A protein surface built largely from loops poses a chemical problem: its exposed backbone and polar side chains are already well served by water, and a binder must make up for the water it displaces. The site considered here, on an L,D-TPase catalytic domain-containing protein from Pseudomonadota, combined such loops with a short stretch of strand. All structures and binding outcomes described below were computed, and none was measured.

The target sequence was: MGPPPHLTPPTLDLSRPAERLVIDKSERRLTVFQDADARASFPIALGFTPEGDKQREGDGKTPEGLFHINRRNGASAYHLSLGIDYPQPDDVARARAAGVSPGGDIFIHGQPNSIGARITLAHDWTAGCIAVSNAVIEDLWQIVAIGTPVEIRP

The starting design, an 84-residue minibinder, was: DRLKELVRRAKRLYRLYRRYGDERYLRRVVRIARYIVRRFLGEDISEADFLEAFRNPEIFPAYVEYVLYKYYGDPKYTKYIVVN

Here is the predicted structure of the unmutated complex.
């Protein structure tokens, strides 16, 4: 007997917007909230040196903090991409004090177009973006609007 | 066998690409990779898609696992991938 139905994770309602996204870096999970509820949780991959908050362009780290979706790219090399507003003023100030670029162009996106219809990469492979399966980014594309909060936790 | 020989050749060329940064090695890797998916898997993946993917060194090993898993079916070839 499987778990009782109320213990089964709810599924996304693709007719309703996402309220917010929470990325738990240590657990490698992205959770979608709708109507104040955690509706679904998906595995993610992070940047190739994922420990710690992003400090500079090229460090292979996925940033931490509270961000908002500010870009949508339907012609992505990674199927579909939803961009966040990294770097924020604090990230810029920190990088400037250190004499480096903070980087940018951080997206939640799918898999490389060469393989994404067939496999999902299971390890941390990005330069700092958050990767999900193509099926997951297609769902997110439908429900995640410009302005959606994205919290990225250590 | 012929697939494993081609995979070994692609791996050697990819190591040369990684060591020297010479795109000519990468283009040779891509030619082999396209031949493999077409000949052994009946698939067609563009040169541009392979070039974009293989500039990331985390992706080439997953491609190798994909082709070996798809052709031989041995689950030992799924260390870095989840097959859709």
């Amino acid at each position: 007997m499987g778990p009782p139905p109320h213990l089964t994770p709810p599924t996304l309602d693709l007719s309703r917007p996402a309220e917010r996204l929470v990325i738990d870096k240590s657990e490698r999970r992205l959770t979608v909230f709708q109507d104040a509820d955690a509706r679904a949780s998906f595995p993610i991959a992070l940047g190739f040196t994922p420990e710690g908050d992003k400090q500079r362009e090229g460090d292979g780290k996925t940033p931490e903090g509270l961000f908002h979706i500010n870009r949508r790219n339907g012609a992505s090399a990674y199927h579909l991409s939803l961009g966040i507003d990294y770097p924020q003023p604090d990230d810029v100030a920190r990088a400037r004090a250190a004499g480096v670029s903070p980087g940018g162009d951080i997206f939640i996106h799918g898999q490389p177009n060469s393989i994404g219809a067939r496999i999902t990469l299971a390890h941390d492979w990005t330069a700092g973006c958050i990767a999900v399966s193509n099926a997951v980014i297609e769902d997110l594309w439908q429900i995640v609007a410009i302005g959606t909060p994205v919290e990225i936790r250590p | 066998d012929r697939l494993k020989e081609l995979v070994r050749r692609a791996k050697r060329l990819y190591r040369l690409y990684r060591r020297y940064g010479d795109e000519r090695y990468l283009r040779r890797v891509v030619r082999i990779a396209r031949y493999i998916v077409r000949r052994f898997l009946g698939e067609d993946i563009s040169e541009a898609d392979f070039l974009e993917a293989f500039r990331n060194p985390e992706i080439f090993p997953a491609y190798v696992e994909y082709v070996l898993y798809k052709y031989y079916g041995d689950p030992k070839y799924t260390k870095y991938i989840v097959v859709n």

Each candidate carried a mutation in the binder and was compared with the parent sequence, meaning the best design up to that point.

Upon G21→R, the complex was predicted to form as readily as before. Neither glycine nor arginine at this loop position made lasting contact with the target. Elsewhere, binder E58 lost its hydrogen bond to target H123 and came to rest against target F48, with no evident net effect. Glycine stayed.

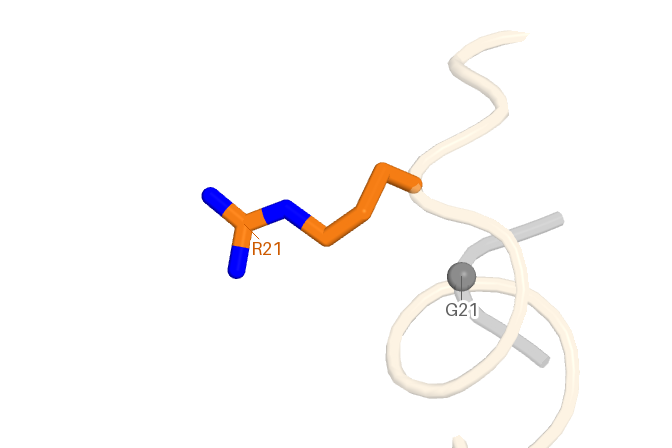
G21→R is shown with the old side chain in gray and the new in orange; target residues, blue in close-ups, are too distant to appear here. Each close-up shows one of several predicted models, with close polar atoms joined by dashes; only those that persist from model to model count as bonds in the text.

With N84→L introduced, the model showed steady binding. The binder's terminal asparagine had hydrogen-bonded to target T120 and to the backbone of target G116 and A117. Leucine gave up those bonds but still lay against target R118 and I119 and paired its backbone with that of R118. The lost bonds therefore seemed dispensable, though leucine offered no advantage and was not kept.

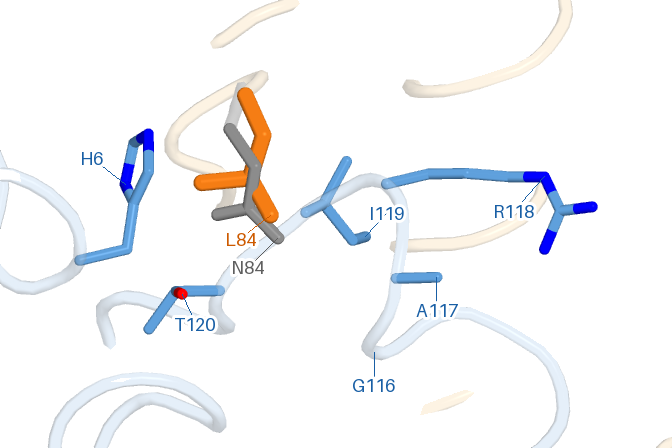
N84→L is shown with target H6 and G116 through T120.

By the model's reckoning, the E43→R candidate was a weaker binder than the parent sequence. The glutamate, in a binder loop, had leaned on target R118 and formed a salt bridge with it. The candidate could not be placed reliably on the target, so its contacts were unknown, but repulsion between the two arginines was a plausible cause. E43 was retained.

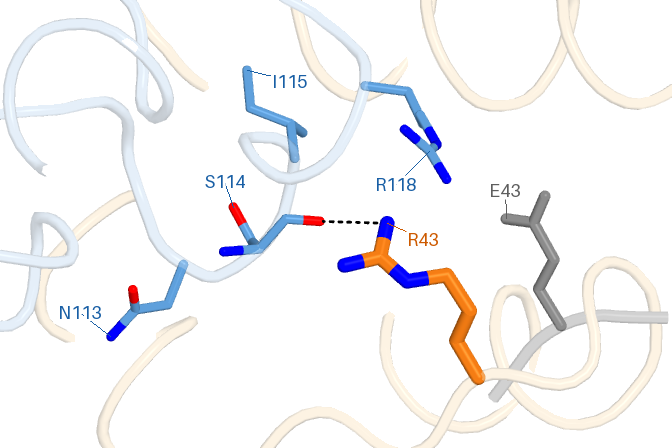
E43→R is shown with target N113, S114, I115 and R118.

Once N84→Q was in the sequence, predicted affinity was essentially unchanged. The longer amide preserved the backbone pairing with target R118 but did not reproduce asparagine's bonds to target G116, A117 and T120. The salt bridge from binder E43 also disappeared amid small shifts elsewhere, a hint that losing this attraction mattered less than reversing the charge. The parent sequence stood.

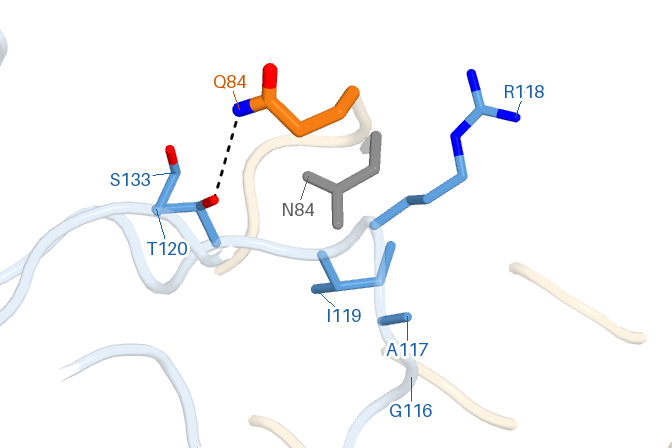
N84→Q is shown with target G116 through T120 and S133.

The I81→S candidate was expected to bind more weakly than the parent sequence. Isoleucine, on the binder's strand, had rested against target I119, between binder residues that paired with the target's backbone. No dependable arrangement emerged for the serine complex. A small polar side chain probably could not supply the hydrophobic contact supporting that pairing, and isoleucine stayed.

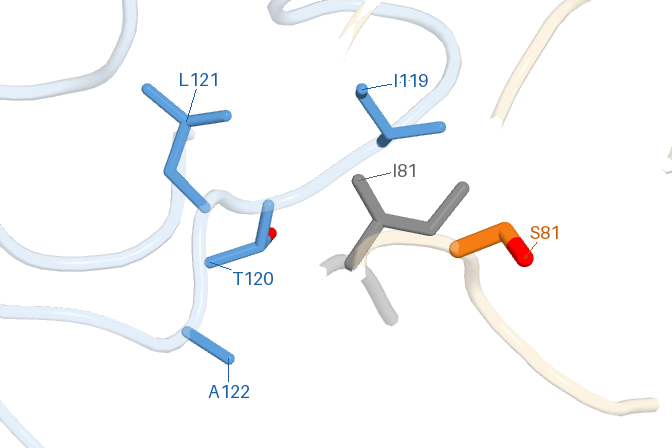
I81→S, laid onto the parent sequence's pose, is shown with target I119 through A122.

Upon N84→D, the modelled complex formed about as readily. Aspartate resembles asparagine in shape but lacks its side-chain hydrogen-bond donor, and it held only the backbone pairing and packing with target R118. Binder E43 again lost its salt bridge, while binder Y66 moved from target R118 toward I115 and G116. The mutation was not carried forward.

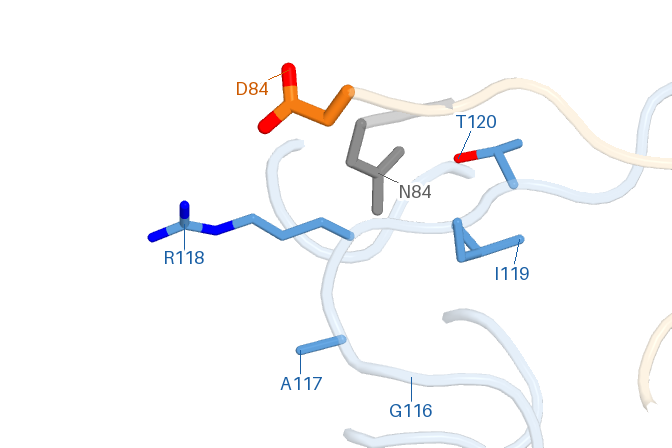
N84→D is shown with target G116 through T120.

When D49→L was introduced, predicted binding held steady. Aspartate, on the binder's third helix, had touched target N113 and S114 without hydrogen-bonding to either, and leucine touched only S114. In this parent sequence the position seemed to provide modest packing that either side chain could manage. Aspartate remained.

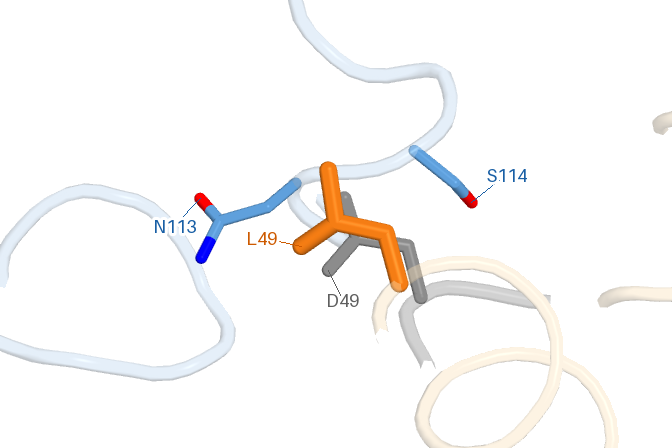
D49→L is shown with target N113 and S114.

The model judged the N84→E candidate as good a binder as the parent sequence. Glutamate lost asparagine's side-chain bonds and, like the other replacements, maintained backbone pairing and packing with target R118. Asparagine stayed, but when hydrophobic, neutral polar and acidic residues all serve alike, the likely explanation is that a position works mainly through its backbone.

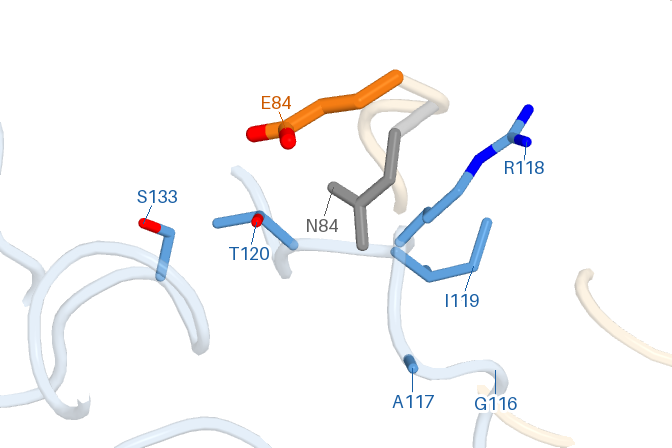
N84→E is shown with target G116 through T120 and S133.

Once A53→N was in place, computed affinity was much higher. Alanine, on the third helix, had only grazed target P112 and S114, whereas asparagine reached the backbone of target N113 and hydrogen-bonded to it. Binder D49 also gained a bond to target S114, and binder Y63 settled against target I115. A loop leaves backbone groups exposed, and the short amide appeared well suited to engaging them. This candidate became the parent sequence.

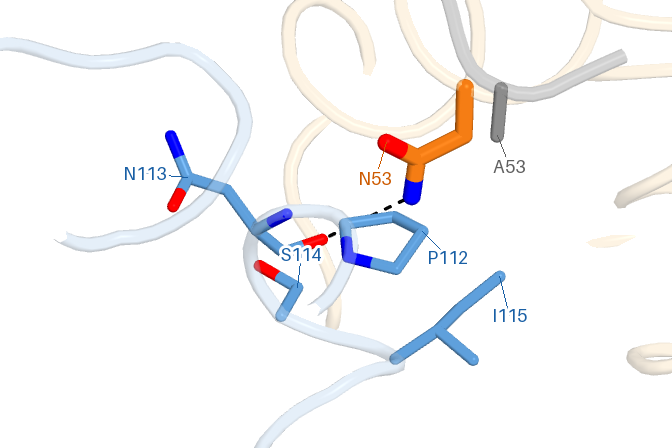
A53→N is shown with target P112 through I115.

The Y63→W candidate was expected to bind far more tightly than its parent sequence. On the fourth helix, tyrosine had contacted only target I115. Tryptophan covered both I115 and S114 of the target and hydrogen-bonded to the S114 backbone, suggesting that its broad ring and NH donor both suited this loop.

Around it, binder F50 met target S114, binder N53 bonded to the backbone of target A77, and binder D49 switched its hydrogen bond from target S114 to N113. The gain came despite loss of the salt bridge between binder E43 and target R118. W63 joined N53 in the parent sequence.

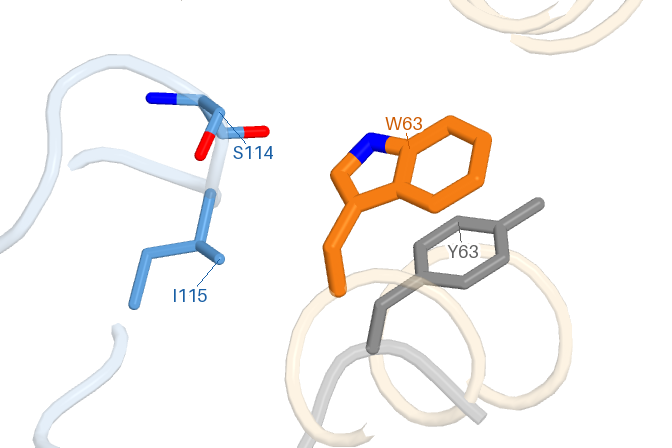
Y63→W is shown with target S114 and I115.

Upon K70→E, the complex was computed to form just as readily. Lysine, farther along the fourth helix, had no persistent target contact, while glutamate formed a salt bridge with target R118. Charges must shed some water to pair, which may have cancelled the benefit. Lysine was retained.

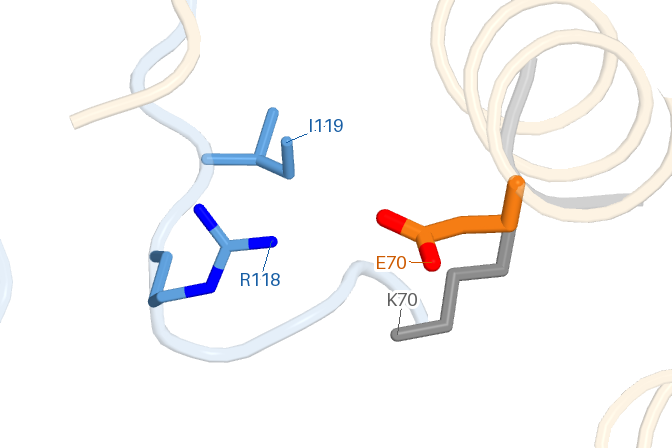
K70→E is shown with target R118 and I119.

Introducing N53→F gave much looser predicted binding. By now the asparagine lay against target P112 and S114 and hydrogen-bonded to the S114 side chain and the backbone of target A77, N113 and S114. A phenyl ring can make none of those bonds and may also have been too bulky, although the model found no trustworthy placement in which to check. Asparagine stayed.

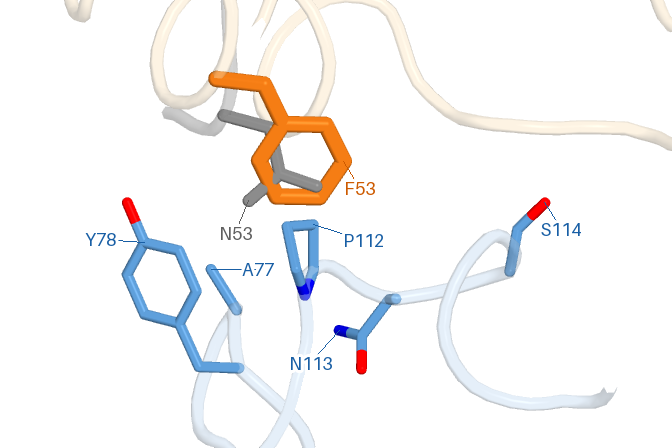
N53→F is shown with target A77, Y78 and P112 through S114.

By the model's estimate, the I59→M candidate was a far weaker binder than the parent sequence. Isoleucine, on the fourth helix, had nestled among target Y78, P112 and W125. Methionine exchanged target Y78 for L121, and binder A62 lost its own contact with that leucine. Both side chains are hydrophobic, so the difference probably lay in shape, with branched isoleucine fitting better than a long, flexible chain. I59 was kept.

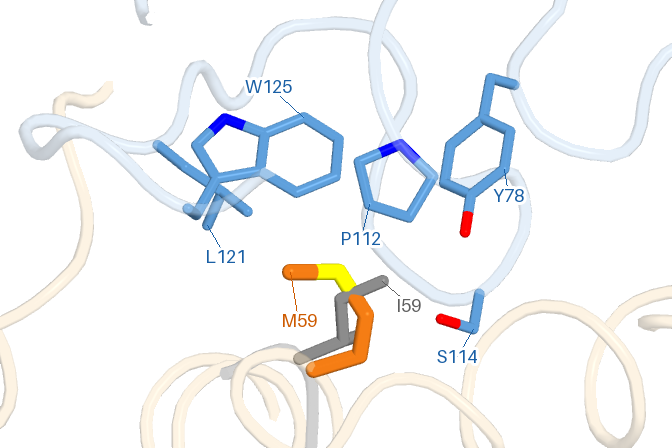
I59→M is shown with target Y78, P112, S114, L121 and W125.

Once D49→P was in the sequence, predicted affinity was much lower. Proline still touched target N113 but lacked aspartate's hydrogen bond to it, and it may also have strained the helix. Leucine had been tolerated here before that bond existed, so the position may have grown more demanding once binder N53 and W63 were present. Proline was set aside.

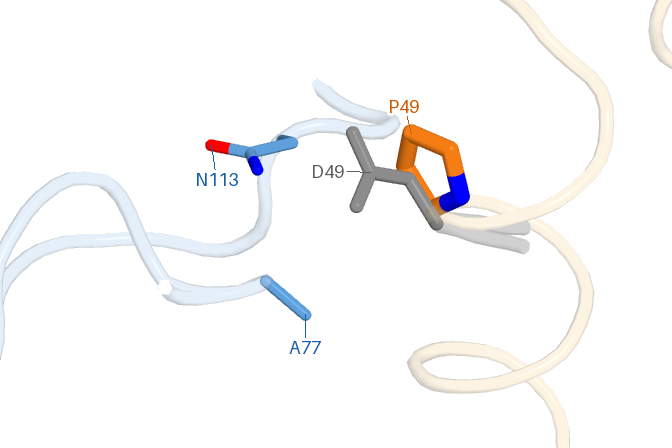
D49→P is shown with target A77 and N113.

The V29→A candidate was expected to bind much more weakly than the parent sequence. Neither residue, on the second helix, made sustained contact with the target, so direct contacts did not explain the result. Yet binder D49 and F50 disengaged from target N113 and S114, while binder E43 and I45 returned to target R118. Trimming the valine may have disturbed the internal packing that positioned the third helix. Valine remained.

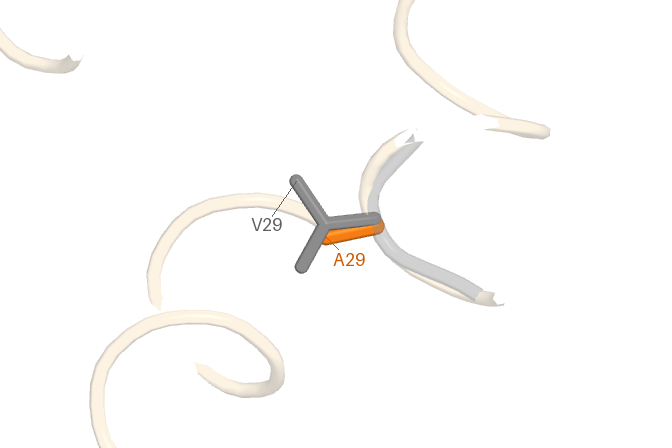
V29→A is shown with the old binder laid onto the new pose and no target residue near enough to draw.

Upon W63→R, the complex was predicted to form far less readily. The mutation removed the ring that had covered target S114 and I115 and bonded to the S114 backbone, and it left the binder's position uncertain. Arginine can donate hydrogen bonds too, but its flexible, charged side chain was presumably a poor substitute for a rigid aromatic surface. Tryptophan stayed.

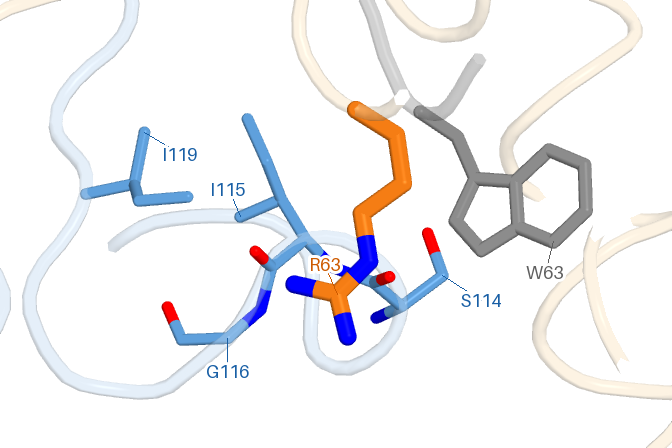
W63→R is shown with target S114, I115, G116 and I119.

With Y80→F introduced, modelled binding remained steady. Tyrosine, just before the binder's strand, had made a backbone-to-backbone hydrogen bond with target A122, while phenylalanine only brushed target T120 through H123. Neither the hydroxyl nor the exact geometry at this end of the pairing seemed critical. The parent sequence was left as it was.

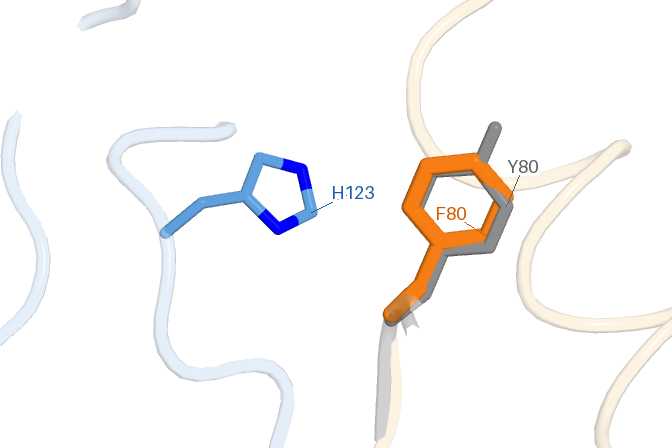
Y80→F is shown with target H123.

The model rated the D49→A candidate a much weaker binder than the parent sequence. Alanine lost the hydrogen bond to target N113 and scarcely reached that residue. Because alanine suits helices well, backbone strain was unlikely to explain both this result and the proline one. The missing bond was the more probable common cause, and aspartate was retained.

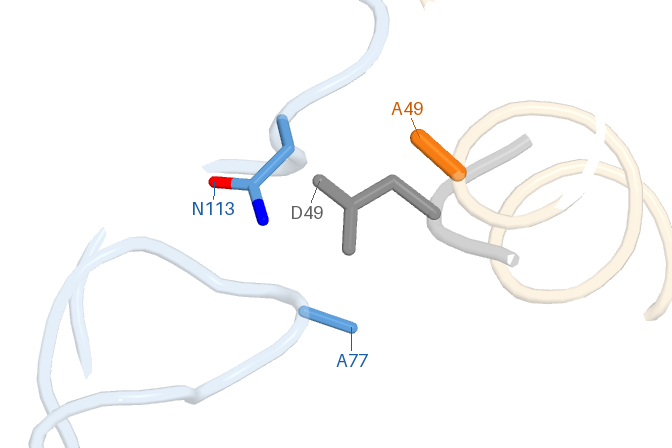
D49→A is shown with target A77 and N113.

The best design overall carried A53→N and Y63→W and was predicted to bind far better than the start, with a confidently modelled interface. Its sequence was: DRLKELVRRAKRLYRLYRRYGDERYLRRVVRIARYIVRRFLGEDISEADFLENFRNPEIFPAWVEYVLYKYYGDPKYTKYIVVN

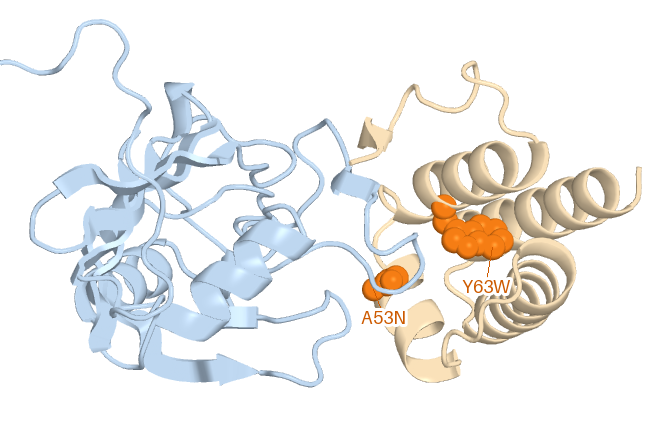
The whole final complex is shown with the target in pale blue, the binder in pale orange and the side chains from A53→N and Y63→W as orange spheres.

Above all, the predictions favored a binder that engaged the target loop from P112 to I115 with both hydrogen bonds and close packing. On the binder, that meant a short amide at 53, tryptophan at 63 and, alongside them, aspartate at 49. They also favored branched hydrophobic residues: isoleucine at 59 against target Y78, P112 and W125, isoleucine at 81 against target I119, and valine at 29, probably as internal support.

Binder positions 21, 70, 80 and 84 tolerated the replacements tried, and salt bridges to target R118 appeared optional. The changes to avoid, by these predictions, were a positive charge at binder position 43 or 63, a bulky ring at 53, methionine at 59, a small polar residue at 81, a smaller side chain at 29, and loss of the hydrogen-bonding group at 49.